Engineer: This site on the Knr4/Smi1-like domain-containing protein sets a glutamate-rich helix beside hydrophobic strand residues and charged loops. How does a nanobody cover the greasy part while accommodating all that charge?

The target is MNYSQVEQFIKENVEDDDFTGRISIEKINEIQESLNVKLPESYKWFLKNYGAGGIYGVDILGHGKVSPRVVTVTENYRNHYGLIDGIVVIEYVDEFSYCLDTNKMEGGECPVILWENQEDYGRTVADNFLYFFMEELEESKENWEEDEDWEDEE

The starting nanobody is QVQLVESGGSLVQPGGSLRLSCAASGRTFPLNAMGWFRQAPGKEREFVAAIRLRSRRTNYADSAKGRFTLSRDNTKNTVYLQMNSLKPDDTAVYYCAARITFRPEYPESTFEYWGQGTQVTVSS

Predicted starting complex, target first:
Amino acid sequence: MNYSQVEQFIKENVEDDDFTGRISIEKINEIQESLNVKLPESYKWFLKNYGAGGIYGVDILGHGKVSPRVVTVTENYRNHYGLIDGIVVIEYVDEFSYCLDTNKMEGGECPVILWENQEDYGRTVADNFLYFFMEELEESKENWEEDEDWEDEE
Amino acid sequence: QVQLVESGGSLVQPGGSLRLSCAASGRTFPLNAMGWFRQAPGKEREFVAAIRLRSRRTNYADSAKGRFTLSRDNTKNTVYLQMNSLKPDDTAVYYCAARITFRPEYPESTFEYWGQGTQVTVSS
């Protein structure tokens, strides 16, 4: 799986307002400074090209049109839910969150983990953000098409 | 932790059918997939079938294709393995497994949660 495959998938499926839009390298640096982390290359690619959002109900935190939601959500988790430094919250899933574990950065990438309000950081769901993101999109597209006639909210 | 409870294992005659079920309970982690592995006496545990819970896509081992059907309950975290045209070679302990890990394939090592197993015996 590579960036071109994900870009093509998005190009073929995107609708208006699915993503907040490209952000500058300066904004990405501001996110890294605010959170005191180095972000993986694949998540920076997402920010540069898409900002925040997704399709088929996928909703990746990033930089909204006004504010960097990835920063404010991650800081809220640090302040109120005991999230340790180096973990970056990138998507809500019910009472859990998917997060980047930048404490395990290797070769410019880090794992995506499933996290809840506990001290367990070992629930790795993907080796890097790009694979995580493409899996989310593909699985959600198939589910979305199955439910299209009924428009279920979950 | 997720708890997996299998049921439906039994003694059946060759050519018979059996339906296994597996219910996931406890914490409702966003599971990526659930599936079935089996272990016959003296053999390694092997993949039988898996279903992606979000998309409902299924994959089957060659030994199961055309005879076994894996499905998911729309309202519960329960999966069913319908086994038809059973053969003596299908005799095994059948284990339900579940994972949160995103992988394109279903090696045993990608499954974090396991049931205790249910015995299926196919004998004349």

Analyst: Every structure and outcome here is a computational prediction, with no laboratory measurement behind it. Numbering runs sequentially along each chain, without an antibody scheme. At the start, the binder's CDR1 lies over the target's V93, F96 and L114, while CDR2 presents R52, R54 and R57 to the acidic helix. CDR3 covers the target's V125, Y131 and F132. Each trial is compared with the working design, the best so far.

Engineer: Is P30G, in CDR1, predicted to be harmful or helpful?

Analyst: Harmful, apparently. The binder's proline rests against the target's V93, F96 and L114, whereas glycine only grazes that patch. Hydrogen bonds from the binder's T28 and N32 also disappear. The ring probably supplies both nonpolar surface and loop stiffness, so proline stays.

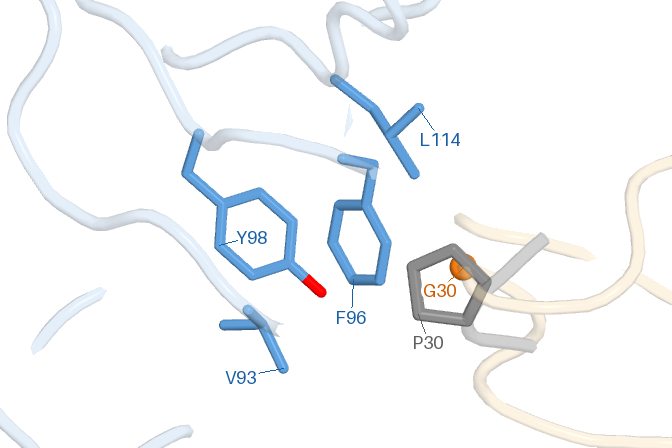
P30G is shown near the target's V93, F96, Y98 and L114, with the old side chain gray, the new one orange and target residues blue. Each close-up shows one of several predicted models, with close polar atoms joined by dashes; the text goes by what most predictions agree on, which may be fewer bonds.

Engineer: How would you label N32I/Y113V for predicted binding: gain, loss or neutral?

Analyst: Loss. In CDR1, isoleucine cannot keep N32's hydrogen bond to the target's E135 and merely brushes Y98. In CDR3, valine gives up Y113's faint contact with the target's R123. Removing a polar partner from the acidic helix may hurt, but the mutations aren't separated. Neither is kept.

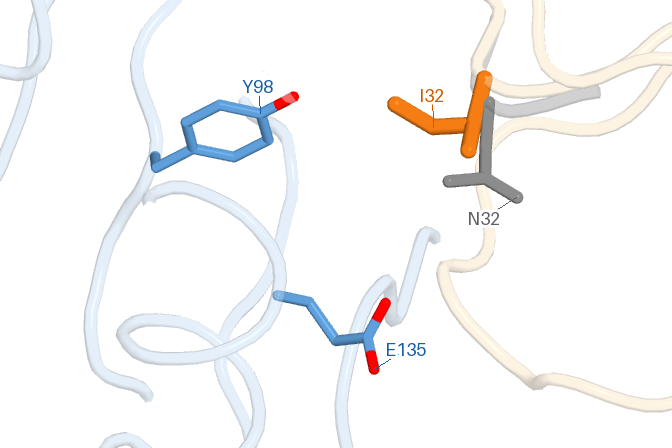
N32I is shown with the target's Y98 and E135.

Engineer: Should R103K, in CDR3, go into affinity maturation?

Analyst: Optional; predicted binding seems unaffected. Lysine keeps the positive charge and reproduces arginine's salt bridge to the target's D127. The working design retains arginine.

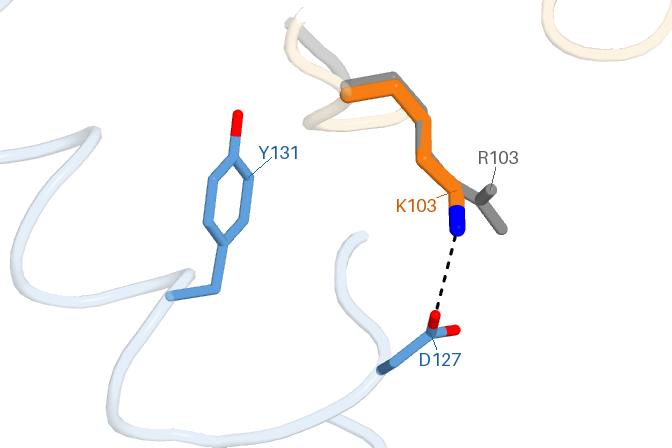
R103K is shown with the target's D127 and Y131.

Engineer: Does F29G/P104A look harmful or helpful in the model?

Analyst: Helpful, apparently. In CDR1, glycine surrenders the phenylalanine's packing against the target's F96 and R123. In CDR3, proline's packing against the target's Y131 gives way to a backbone hydrogen bond from alanine, which has the amide hydrogen proline lacks. The binder's Y113 also gains a hydrogen bond to R123, perhaps because the phenyl ring is out of the way. Neither mutation can take the credit alone, and both enter the working design.

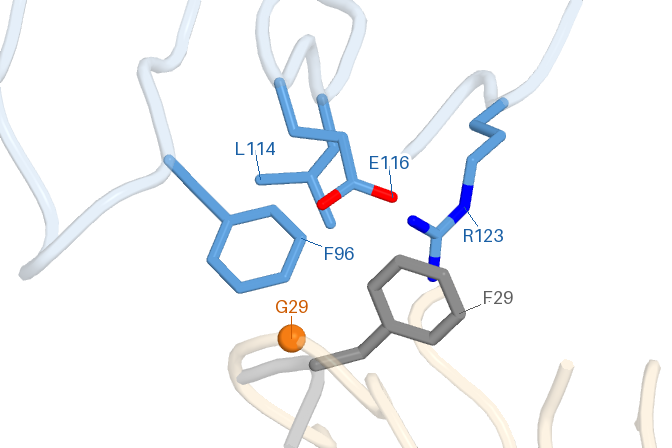
F29G is shown with the target's F96, L114, E116 and R123.

Engineer: Is G29A/S55G a predicted gain, a loss or neutral?

Analyst: A large loss. Alanine restores some packing against the target's F96. In CDR2, however, S55 hydrogen-bonds to the target's E139 and nestles against E139 and E142, and glycine keeps only glancing contact. The neighbouring binder residue R54 also shifts its packing from E139 and S140 to E136. I suspect the missing serine, though alanine could contribute. The pair is dropped.

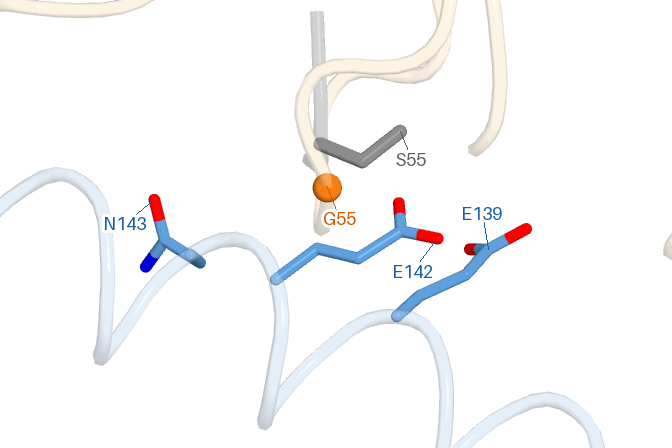
S55G is shown with the target's E139, E142 and N143.

Engineer: Should Y113F go forward for maturation?

Analyst: No; it is predicted to undermine binding. The tyrosine now hydrogen-bonds to the target's R123, while phenylalanine finds no lasting contact. Since they differ only by a hydroxyl, that group is probably what matters.

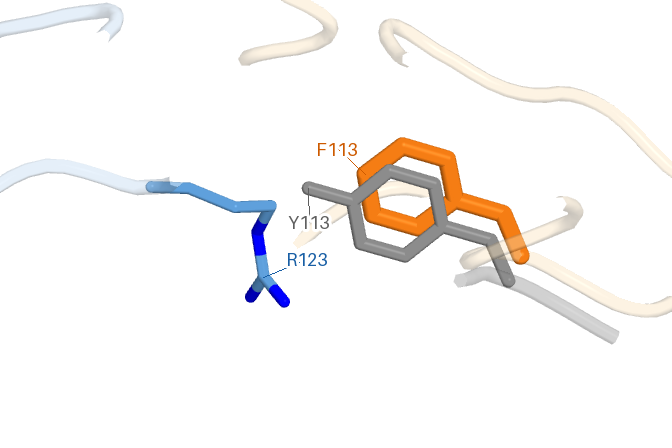
Y113F is shown with the target's R123.

Engineer: Is I100T, in CDR3, expected to harm or help?

Analyst: Harm, apparently. Isoleucine spans the target's L114, R123 and V125, but the smaller, more polar threonine packs only against L114. A new salt bridge from the binder's E112 to R123 doesn't appear to make up for the lost coverage, so isoleucine stays.

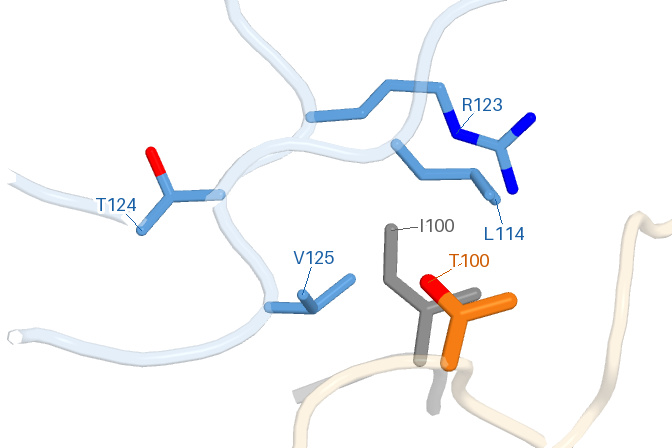
I100T is shown with the target's L114, R123, T124 and V125.

Engineer: Which predicted label fits R103I: gain, loss or neutral?

Analyst: Neutral. In the current working design, R103 no longer bridges to the target's D127 and only skims Y131. Isoleucine does the same. Together with the lysine result, this suggests a tolerant position. Arginine remains.

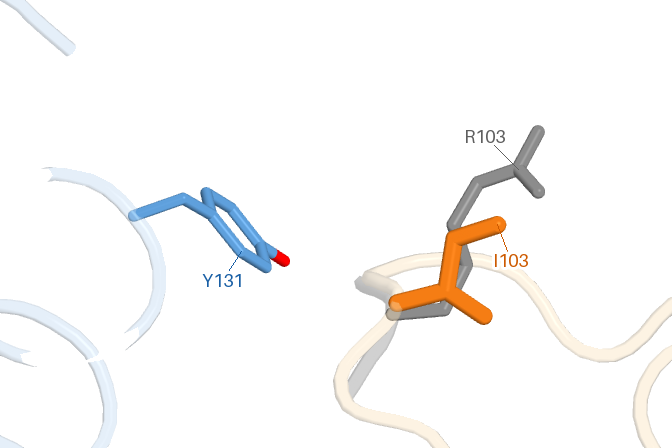
R103I is shown with the target's Y131.

Engineer: Does G29N/T101R belong in the maturation round?

Analyst: No; it seems to weaken predicted binding. Asparagine, like glycine, hardly reaches the target's F96. In CDR3, arginine turns threonine's light touch on the target's T124 and V125 into packing and adds a salt bridge to D127. Meanwhile the binder's P30 loses V93 and its I100 loses L114. The new contacts may come at the expense of the hydrophobic patch, though either mutation could be responsible.

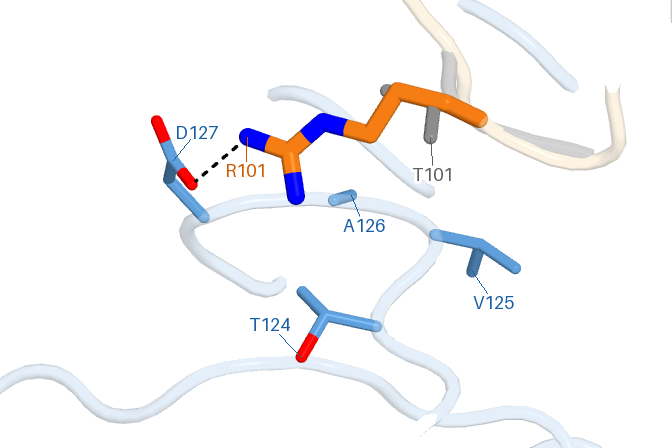
T101R is shown with the target's T124, V125, A126 and D127.

Engineer: Is R54N/A104P harmful or helpful, as modelled?

Analyst: Harmful, apparently. In CDR2, R54 forms a salt bridge with the target's E136, hydrogen-bonds to S140 and lies along E139. Short, uncharged asparagine only skirts the helix. Restoring proline at binder position 104 also removes the backbone hydrogen bond to the target's Y131. Both losses are plausible causes, and neither mutation is kept.

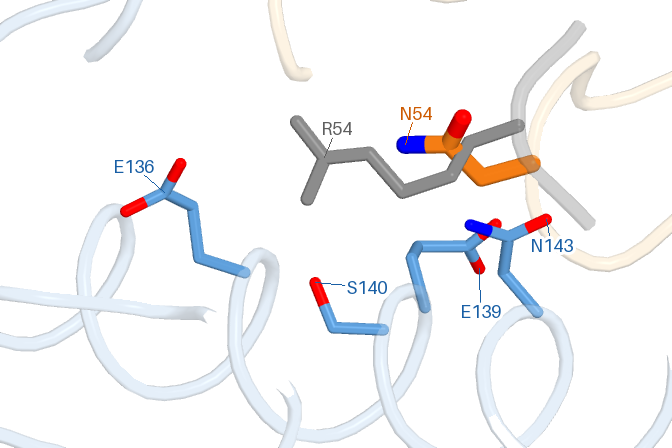
R54N is shown with the target's E136, E139, S140 and N143.

Engineer: For F102K, in CDR3, is the prediction gain, loss or neutral?

Analyst: Neutral. Phenylalanine sits among the target's V125, Y131, F132 and E135, with a backbone-to-backbone hydrogen bond to V125. Lysine preserves that bond and the packing against F132 and E135. It gives up packing against V125 and Y131 but gains a salt bridge to E136. The exchange seems roughly even, so the working design is unchanged.

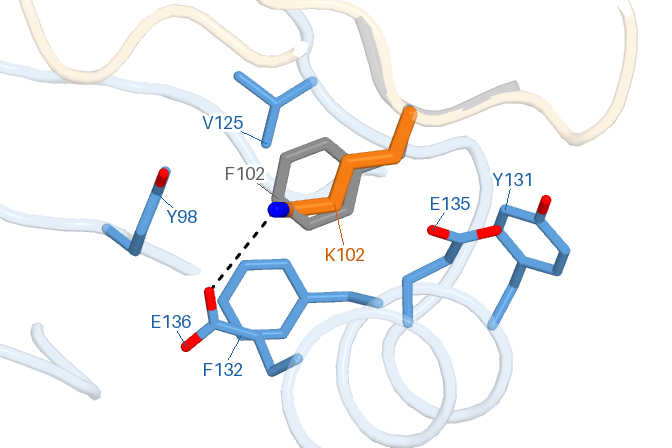
F102K is shown with the target's Y98, V125, Y131, F132, E135 and E136.

Engineer: Should S55E be taken into maturation?

Analyst: No; it is expected to undermine binding. Glutamate still lies against the target's E139 and E142, but it replaces serine's hydrogen bonds with a negative charge beside theirs. The binder's R52 also loses its salt bridge to E135. Repulsion probably outweighs the contacts gained elsewhere, including a bridge from the binder's R56 to the target's D147.

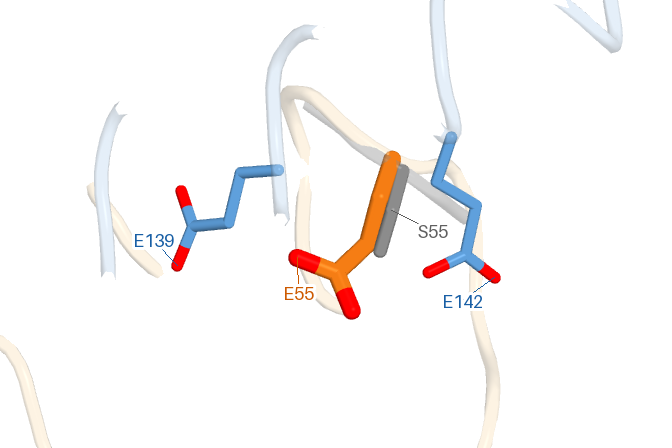
S55E is shown with the target's E139 and E142.

Engineer: Do the predictions make N32R/R57N harmful or helpful?

Analyst: Harmful, apparently. Arginine at binder position 32 trades the hydrogen bond to the target's E135 for one to Y98, plus salt bridges to E136 and E139. In CDR2, asparagine replaces R57's salt bridges to E139 and E142 with a hydrogen bond to E142. The binder's R52 and R54 also stop packing against E139. Moving the charge may disturb the CDR2 arrangement, but the individual effects are unresolved. Both are left out.

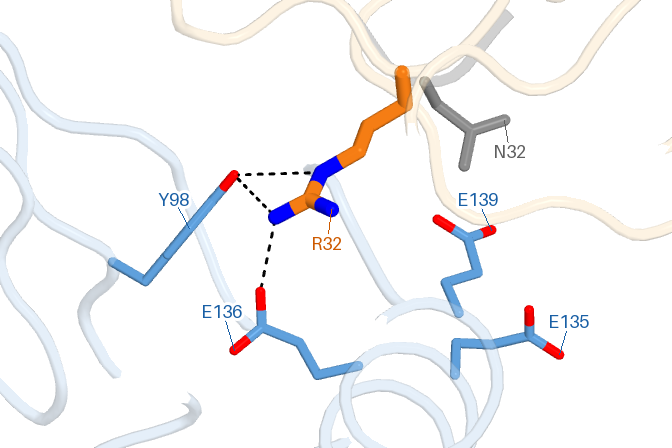
N32R is shown with the target's Y98, E135, E136 and E139.

Engineer: What is the computed label for I100E: gain, loss or neutral?

Analyst: A large loss. Glutamate keeps contact with the target's L114 and makes a salt bridge to R123, but loses isoleucine's packing against R123 and V125. The binder's Y113 loses its hydrogen bond to R123 too. A carboxylate is costly to strip of water in nonpolar surroundings, which may explain why it fares even worse than threonine.

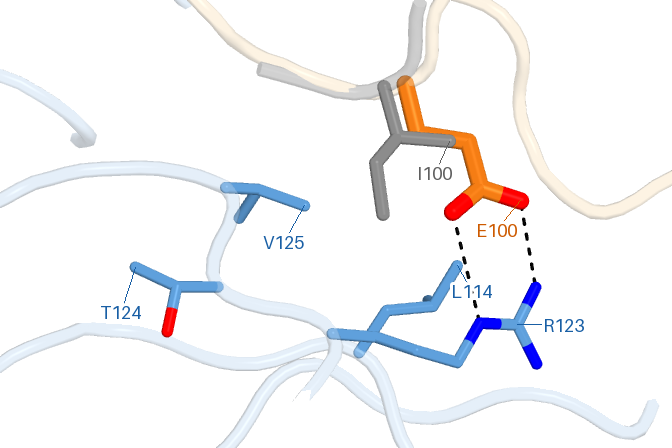
I100E is shown with the target's L114, R123, T124 and V125.

Engineer: Should F102L go into affinity maturation?

Analyst: Yes; it seems to boost predicted binding. Leucine keeps the backbone bond to the target's V125 and the packing against V125, F132 and E135. At Y131, a backbone hydrogen bond replaces the ring's packing. Elsewhere, the binder's R27 settles against E95 and F96 and its R57 gains a salt bridge to E135, although P30 loses V93. A smaller hydrophobic side chain may let the loops seat better. F102L joins the working design.

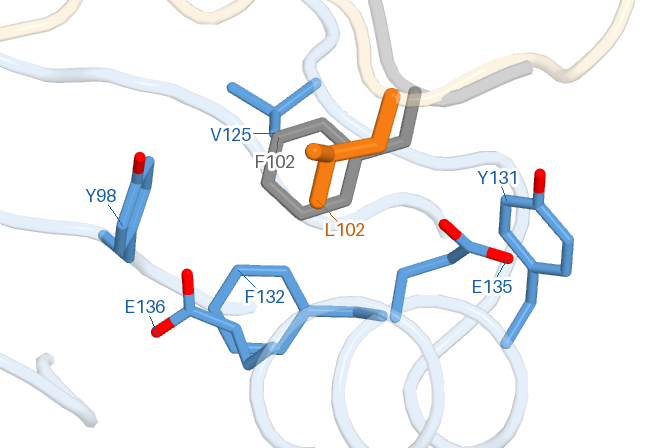
F102L is shown with the target's Y98, V125, Y131, F132, E135 and E136.

Engineer: Is G29L predicted to harm or help?

Analyst: Harm, apparently. Glycine only brushes the target's V93 and D94, while leucine packs against F96, and the binder's P30 regains V93. But the target's R123 loses both its salt bridge with the binder's E112 and its hydrogen bond with Y113. Bulk here seems to disrupt that polar network, so glycine stays.

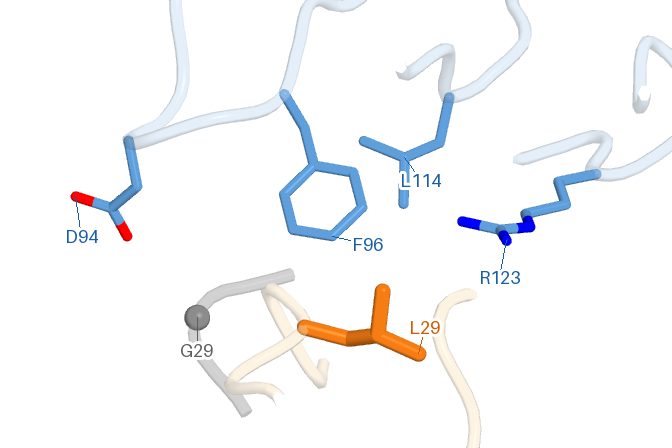
G29L is shown with the target's D94, F96, L114 and R123.

Engineer: How would you label S55G/E112T from the predictions: gain, loss or neutral?

Analyst: A large loss. Glycine again gives up serine's hydrogen bonds to the target's E139 and its packing against E139 and E142. In CDR3, threonine loses E112's salt bridge to the target's R123 and finds no replacement. The binder's R27 also lets go of E95 and F96. Both trials containing S55G fall sharply, which implicates it without isolating it. Neither mutation is kept.

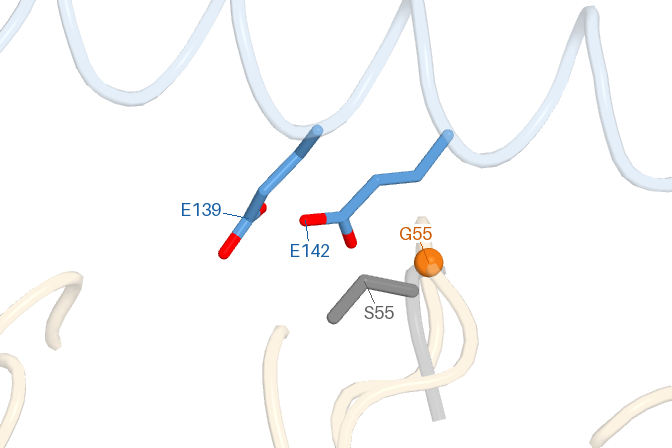
S55G is shown with the target's E139 and E142.

Engineer: Which design comes out best overall?

Analyst: The one carrying F29G/F102L/P104A. It is predicted to bind better than the start, with moderate confidence in its modelled interface.

Its sequence is QVQLVESGGSLVQPGGSLRLSCAASGRTGPLNAMGWFRQAPGKEREFVAAIRLRSRRTNYADSAKGRFTLSRDNTKNTVYLQMNSLKPDDTAVYYCAARITLRAEYPESTFEYWGQGTQVTVSS

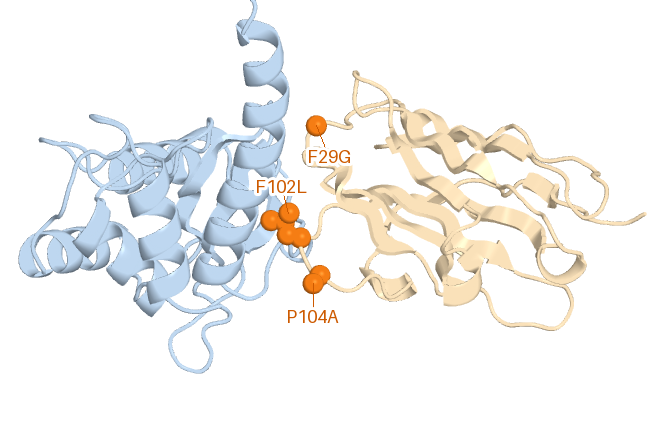
The final complex is shown with the target pale blue, the binder pale orange and the side chains that differ from the start as orange spheres.

Engineer: What does this target want from a binder?

Analyst: Along the acidic helix, the predictions favor positive charge and hydrogen-bond donors. The binder's R52, R54, R56 and R57 pair with the target's glutamates from E135 to E146, while S55 bonds to E139. On the hydrophobic patch, they favor the binder's P30 against F96 and L114, and its I100 across L114, R123 and V125.

Binder position 102 does best with leucine among the residues tried, its backbone bonded to the target's V125. A104 offers a further backbone bond to Y131, and position 103 is tolerant. Around the target's R123, the predictions favor the binder's E112 and the Y113 hydroxyl, with glycine at 29 apparently leaving them room. The binder's R27 meets the target's E95 and E116.

They argue against glycine at binder position 30, bulk at 29, polar or acidic residues at 100, and glutamate or probably glycine at 55. An added salt bridge is no guarantee of better predicted binding when it displaces existing packing or hydrogen bonds.